# Binder mutations at the surface of a GIY-YIG nuclease

The target is a GIY-YIG nuclease family protein from Alphaproteobacteria.

Target sequence: MSIAMKSGWFAIVLGNFDPHMPGIYEWRIPGVGVYIGKAGTLSKRIRAYPNNVRRMLLDLPWHGNPHKQYRLIHRALKWAYAQGILVEVVILENCESGDRAERERYWINKRAHEAAKGGPPLLNSGYWDNSKSFDDEKS

Starting minibinder: DPMLDFLQFLLRELRRSLRRARRRGGSDDDRLFSDIRALLTDYELYLDDLRENGGGPDSPEFREFRDEIEEALEQIEEYERRRRRR

Modelled complex:
Amino acid sequence: MSIAMKSGWFAIVLGNFDPHMPGIYEWRIPGVGVYIGKAGTLSKRIRAYPNNVRRMLLDLPWHGNPHKQYRLIHRALKWAYAQGILVEVVILENCESGDRAERERYWINKRAHEAAKGGPPLLNSGYWDNSKSFDDEKS
Amino acid sequence: DPMLDFLQFLLRELRRSLRRARRRGGSDDDRLFSDIRALLTDYELYLDDLRENGGGPDSPEFREFRDEIEEALEQIEEYERRRRRR
């Protein structure tokens, strides 16, 4: 079973970065929040999110596993799609594949600090409280 | 208000998600509900701040929405209590 997804509901913002390389990306959902992720191949990883929205609309389980739950980011993207809101995914940096976890954590902490100061909410799981410790890590 | 609309969307699906998790709950469910609780709690604080500064809505629909948030938080807390007892 399949459905035809509306085209143009998200835009990929490359900047000066190479989408075929490892790196860090950010989903931006206007008025709702942002989500930080990492990839070994940015273009391939980014395309998994629209596919998950399609699967959610078909009531299909995440990873084909009825015991797994779609995360908050997937629900936000599904909602944005249904509302006709244009979403962006921005490539924030290319990095070495082995540095991805460290660079992801840097961007997550940075956005968590911004959210605590009135910026867009961070939609990453379990990171909403990290903003209070960002400055302490530097000291 | 996109955040209000998104939260209403989450709340409409919450009962089904909790029912499913009660039968087959695991770490992914725990994570999802913890994230939803944090988001709902932050939004309530935002609303409280807005009302204190003289700007917030005070309609019957808005009070009903606050009641829905508080009911959802109680249901999530009950789920979390059950998980701790396992």

All structures and binding outcomes described here are computer predictions rather than measurements.

## Polar contacts along the first two helices

The first trial introduces R20Q and D42L into the binder, and predicted affinity stays about level. Q20 gives up the hydrogen bonds that arginine makes to target Q69 and the backbone of P66. L42 packs against target P121 and L123, whereas the aspartate only grazes W128. The binder also shifts on the target, and the gains and losses may cancel. The starting design remains the current lead.

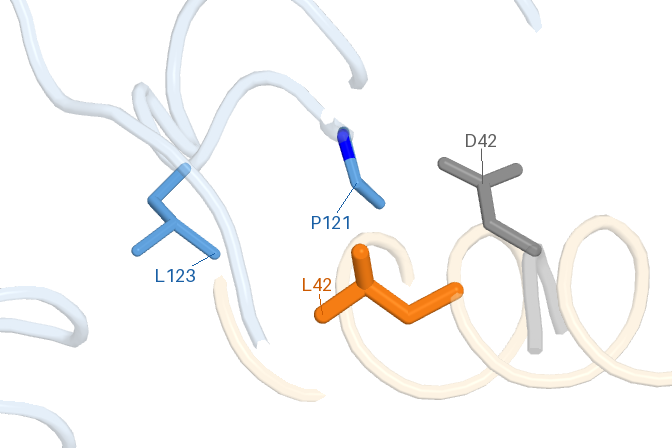
D42L near target P121 and L123, with the old binder overlaid on the new pose, the old side chain gray, the new one orange and target residues blue. These views use one predicted model apiece and draw its polar contacts as dashes; a bond that most other predictions lack is treated as absent in the text.

With E13I and A38G, computed binding goes down sharply. The variant has no reliable docked position. In the current lead, E13 forms salt bridges with target R75 and K78, and A38 rests against target W128. Isoleucine cannot pair with those charges, while glycine removes a methyl group and tends to loosen a helix, so either could be responsible.

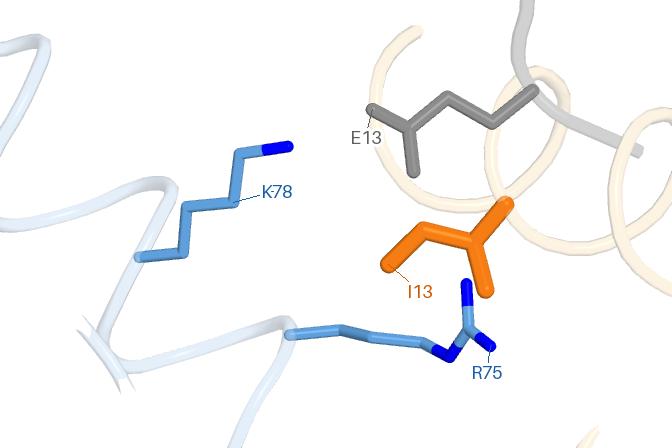
E13I beside target R75 and K78, overlaid on the earlier pose.

D35Q leaves computed binding essentially unchanged. The aspartate hydrogen-bonds to target S125 and the backbone of G126. The longer, neutral glutamine instead lies against target L72 and bonds to its backbone. One polar attachment apparently substitutes for another, and D35 is retained.

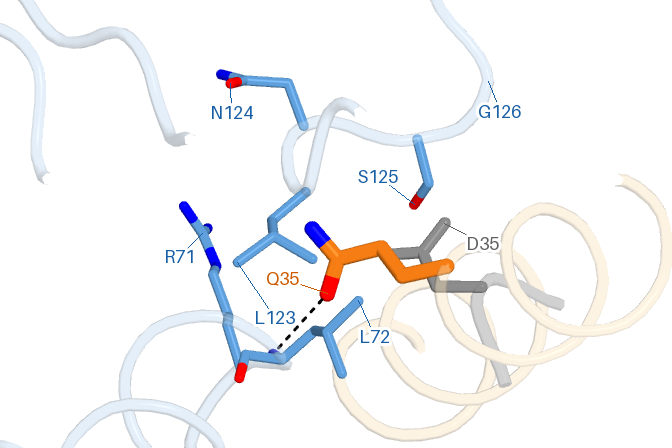
D35Q among target R71, L72 and L123 to G126.

## The first helix and the patch around target W79

The variant carrying F6D and S17D is expected to be a much weaker binder. No dependable complex emerges. Binder F6 normally nestles among target V32, L72, R75, A76 and W79, whereas S17 only brushes Q69 and R75. Placing a carboxylate in that largely nonpolar patch is the likelier cause, although the mutations are not separated.

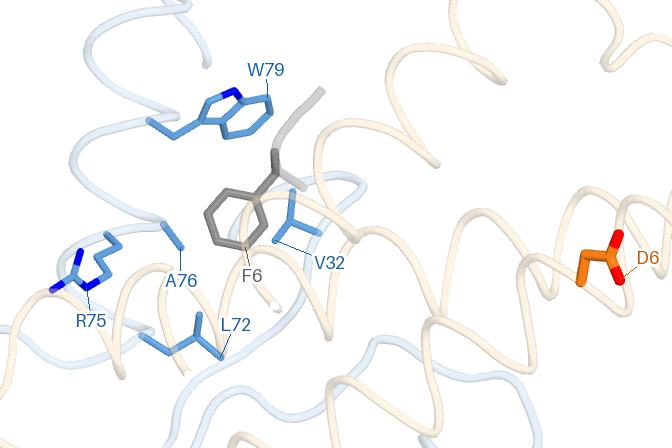
F6D against target V32, L72, R75, A76 and W79, overlaid on the earlier pose.

Pairing F6Y with D42E makes predicted affinity decrease steeply. The binder's placement is again uncertain. Tyrosine adds a hydroxyl to the ring lodged between target V32 and W79, and glutamate lengthens a side chain at the fringe of target W128. The hydroxyl may be hard to accommodate, but this trial cannot apportion the loss.

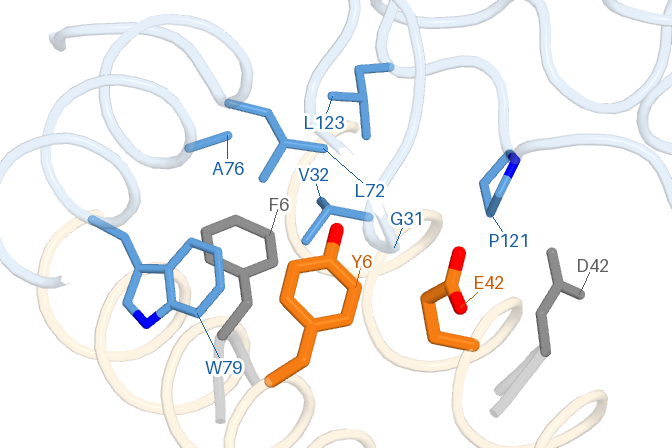
F6Y and D42E near target V32, L72, W79, P121 and L123, overlaid on the earlier pose.

Computed binding goes down with P2L and D28A. L2 keeps the proline's contact with target G31 and reaches W79 and I85 as well, but A28 loses the salt bridge to target K68. The binder moves, and its E13 separates from target K78. The added nonpolar contact seems not to repay these losses, and the starting design is still the current lead.

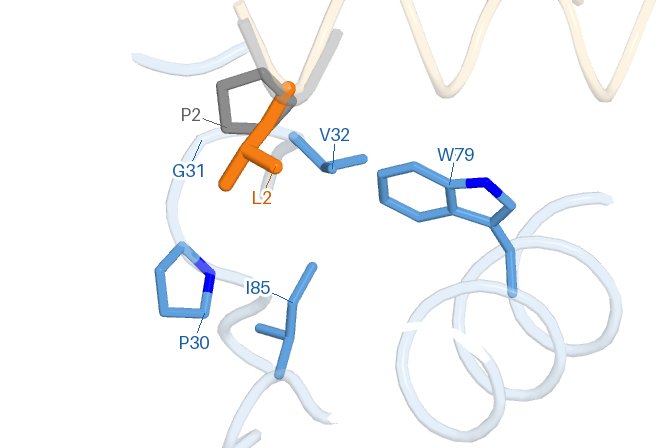
P2L beside target G31, W79 and I85.

## The second helix near target L123

Y46F yields a design that is expected to be a stronger binder. The tyrosine has no persistent partner, whereas phenylalanine packs against target L72 and L123. Removing the hydroxyl probably lets the ring settle against these leucines without burying a polar group. The binder repositions, with its R20 pairing with target D59 and its R31 and L32 meeting target H67. This variant becomes the current lead.

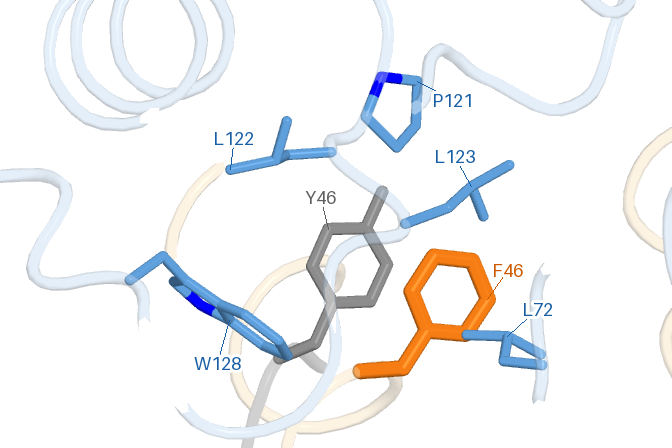
Y46F near target L72 and L123, with the old binder overlaid on the new pose.

Adding R31E and D49Q increases predicted affinity further. E31 preserves the arginine's contact with target H67 and adds a hydrogen bond to N65. Q49 still touches target W128, as the aspartate does, but also packs against P121 and L122 and bonds to the L122 backbone. An acid may suit the basic surroundings of H67, and a neutral amide the nonpolar loop. Their contributions are unresolved, and both join the current lead.

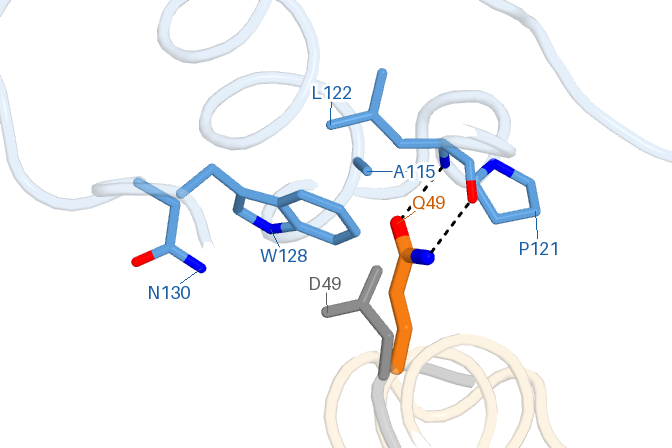
D49Q beside target P121, L122 and W128.

## Aromatic and charged contacts across the interface

When F6Y is combined with R24A, computed binding goes down. Y6 stays against target V32, A76 and W79, but exchanges packing on L72 for a hydrogen bond to its backbone. A24 loses only marginal contacts with target P66 and H67. Since both variants containing Y6 fare worse, the patch may prefer an unsubstituted ring, though neither isolates the tyrosine.

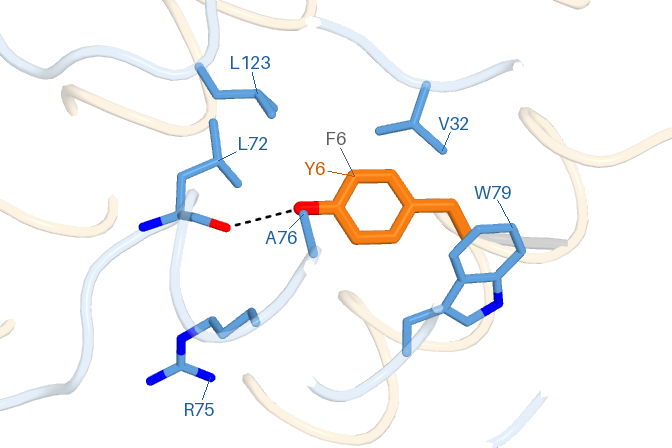
F6Y among target V32, L72, A76 and W79.

R24L and N53G together bring a large decrease in predicted affinity. The complex cannot be modelled with confidence. Binder R24 is peripheral, but N53 lies against target A115 and A116 and hydrogen-bonds to the A115 backbone. Glycine would remove that attachment and could fray the second helix. A role for R24 remains possible, as both of its replacements occur in variants with lower computed binding.

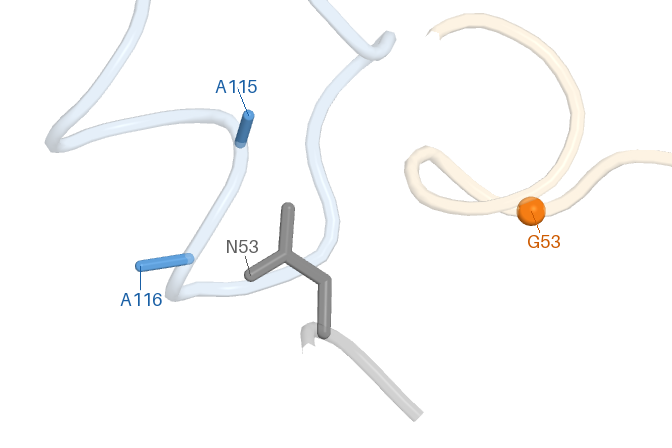
N53G beside target A115 and A116, overlaid on the earlier pose.

A design with F6E and F46I is expected to be a far weaker binder. It finds no convincing position on the target. Glutamate brings charge to the patch formed by target V32, L72, A76 and W79. Isoleucine, shorter and branched near the backbone, may fail to span target L72, P121 and L123 as F46 does. Both aromatic contacts are disturbed at once, so their shares are unknown.

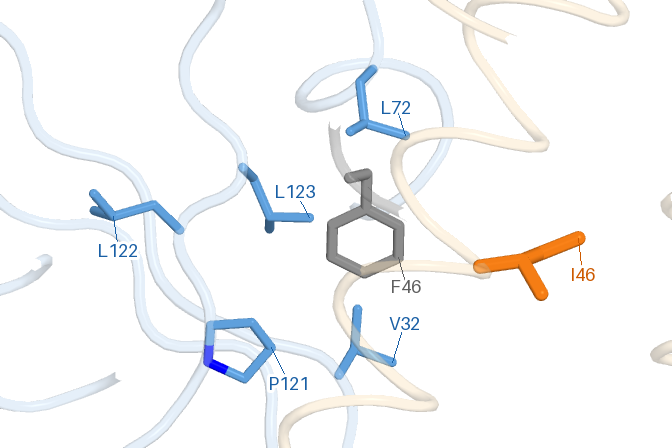
F46I near target L72, P121 and L123, overlaid on the earlier pose.

Computed binding also goes down heavily with F6W and I36D. The docking is too uncertain to reveal new contacts. Tryptophan may be too bulky for the space F6 occupies beside target W79, while aspartate puts a charge where I36 packs against target Q69. Either could disrupt the fit.

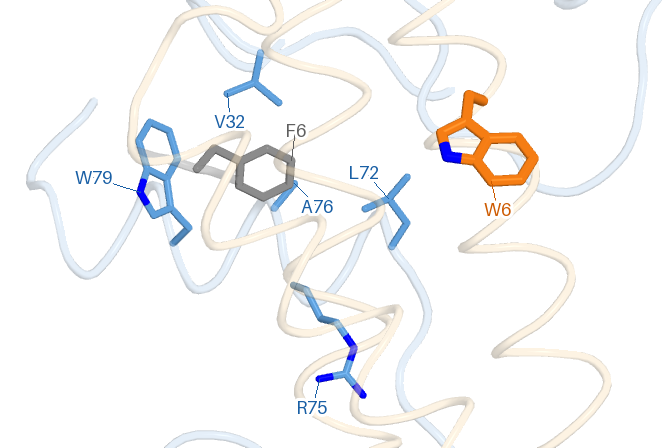
F6W against target V32, L72, A76 and W79, overlaid on the earlier pose.

On its own, E13F decreases predicted affinity. The ring lies against target R75 but cannot replace the glutamate's salt bridges to R75 and K78, and binder R20 also parts from target D59. Together with the earlier E13I variant, this suggests that the basic pair is better served by a negative charge than by hydrophobic bulk.

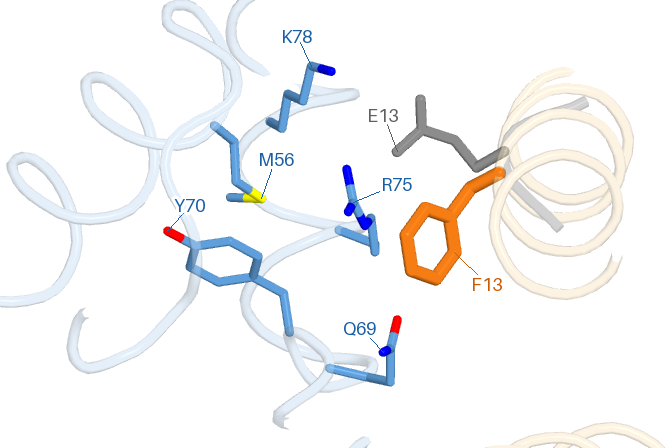
E13F beside target R75 and K78.

R20M with F46M makes little difference to computed binding. M20 forfeits the salt bridge to target D59, while M46 keeps the contacts with target L72 and L123 but not P121. A flexible nonpolar chain can apparently stand in for the ring. R20 has now been replaced twice without a net penalty, which suggests it is dispensable. The current lead keeps R20 and F46.

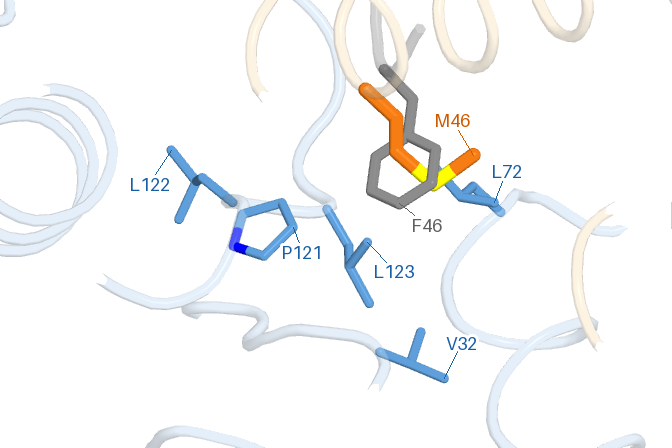
F46M near target L72, P121 and L123.

## The surface around target R71 and R75

Predicted affinity increases with D42E and G55L. In the current lead, D42 forms a salt bridge with target R71 and a hydrogen bond to S125. E42 instead packs along R71 and L72, bonds to the L72 backbone and uses its own backbone to bond to S125. L55 adds a contact with target P121 that glycine lacks. The extra reach of either side chain could explain the gain. D42E fared poorly alongside F6Y, so its context appears to matter. Both mutations enter the current lead.

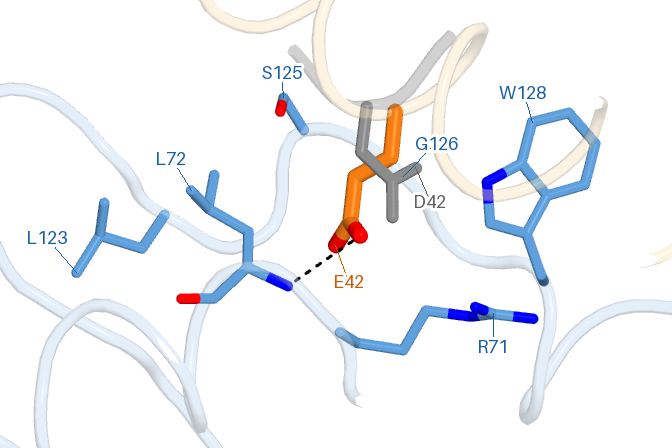
D42E among target R71, L72 and S125.

The single mutation L39F sends computed binding down sharply. Leucine packs against target Q69 and R71, whereas phenylalanine keeps Q69 but trades R71 for R75. This modest exchange does not account for so large a loss, though the rigid ring may fit poorly between the proteins. L39 stays.

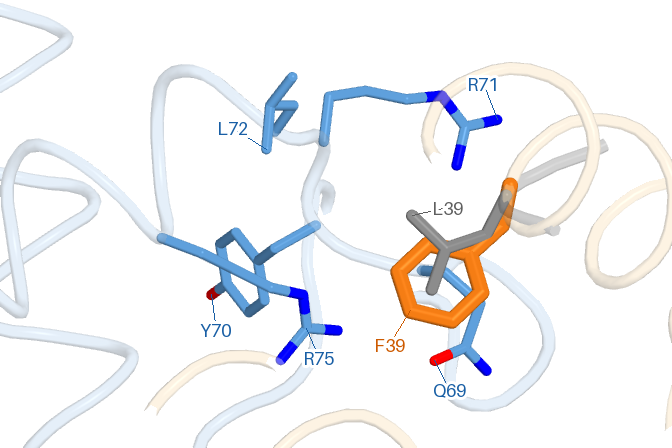
L39F near target Q69, R71 and R75.

The L10E and T41L variant is expected to be a weaker binder. Position 41 has no lasting target contact with either side chain. E10 gains a salt bridge to target R75 but loses the leucine's packing on L72. Meanwhile, binder E13 loses its own bridge to R75, and binder F9 leaves target R75 and K78. The new acid probably just takes over an existing charge pairing, at the cost of nonpolar contact.

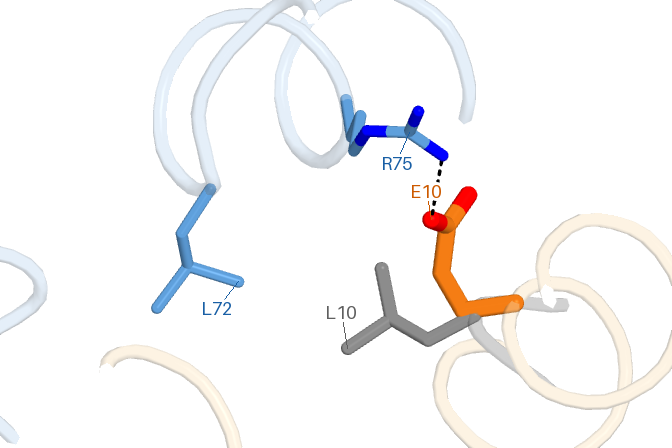
L10E beside target L72 and R75.

With D35E and F62Y, predicted affinity holds roughly steady. E35 remains against target H67 and K68, but replaces the aspartate's salt bridge to R71 with one to K68 and loses the hydrogen bond to the Q69 backbone. Position 62, in the third helix, stays clear of the target. The neighboring basic residues seem to offer alternative partners, and neither mutation is kept.

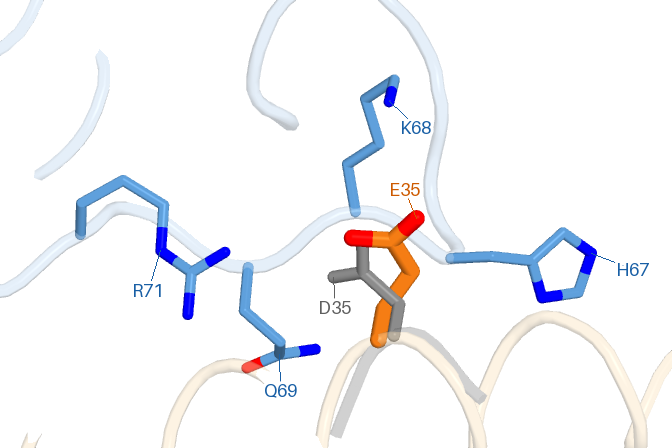
D35E among target H67, K68, Q69 and R71.

## The resulting interface

The best design overall carries R31E, D42E, Y46F, D49Q and G55L. Its complex is modelled with confidence, and it is expected to be a much stronger binder than the starting design.

Final minibinder: DPMLDFLQFLLRELRRSLRRARRRGGSDDDELFSDIRALLTEYELFLDQLRENGLGPDSPEFREFRDEIEEALEQIEEYERRRRRR

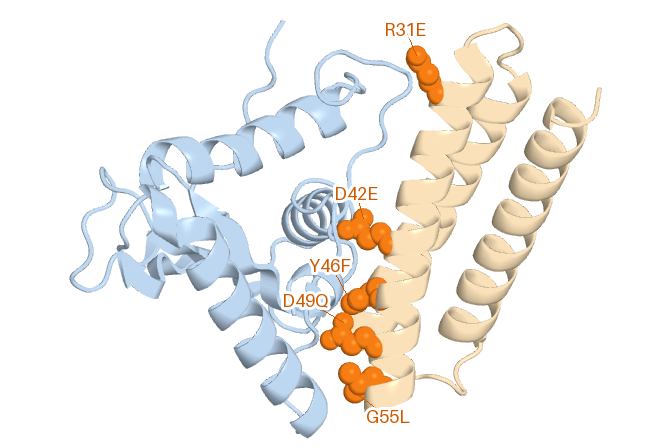
The whole final complex, with the target pale blue, the binder pale orange and side chains that differ from the start as orange spheres.

On the binder's first helix, the predictions favor nonpolar packing next to an acid. F6 occupies the patch formed by target V32, L72, A76 and W79, supported by binder F9 and L10, while E13 pairs with target R75 and K78. Every variant that replaces F6 has lower computed binding, although each carries a second mutation.

On the second helix, they favor leucine at position 39 against target Q69 and R71, and phenylalanine or possibly methionine at 46 against target L72 and L123. Polar side chains that reach the target backbone, namely E42, Q49 and N53, belong to the best design, as do E31 at target H67 and the loop residue L55 at target P121. The evidence for these comes from paired mutations. Positions 20 and 35 appear more permissive.

The predictions argue against charge or extra bulk at binder position 6, an acid at 10, hydrophobic replacements at 13, phenylalanine at 39 and tyrosine at 46. More tentatively, they disfavor aspartate at 36 and glycine at 38 or 53. Overall, they favor closely fitted nonpolar side chains around target L72, with acids placed to meet the neighboring basic residues without displacing that packing.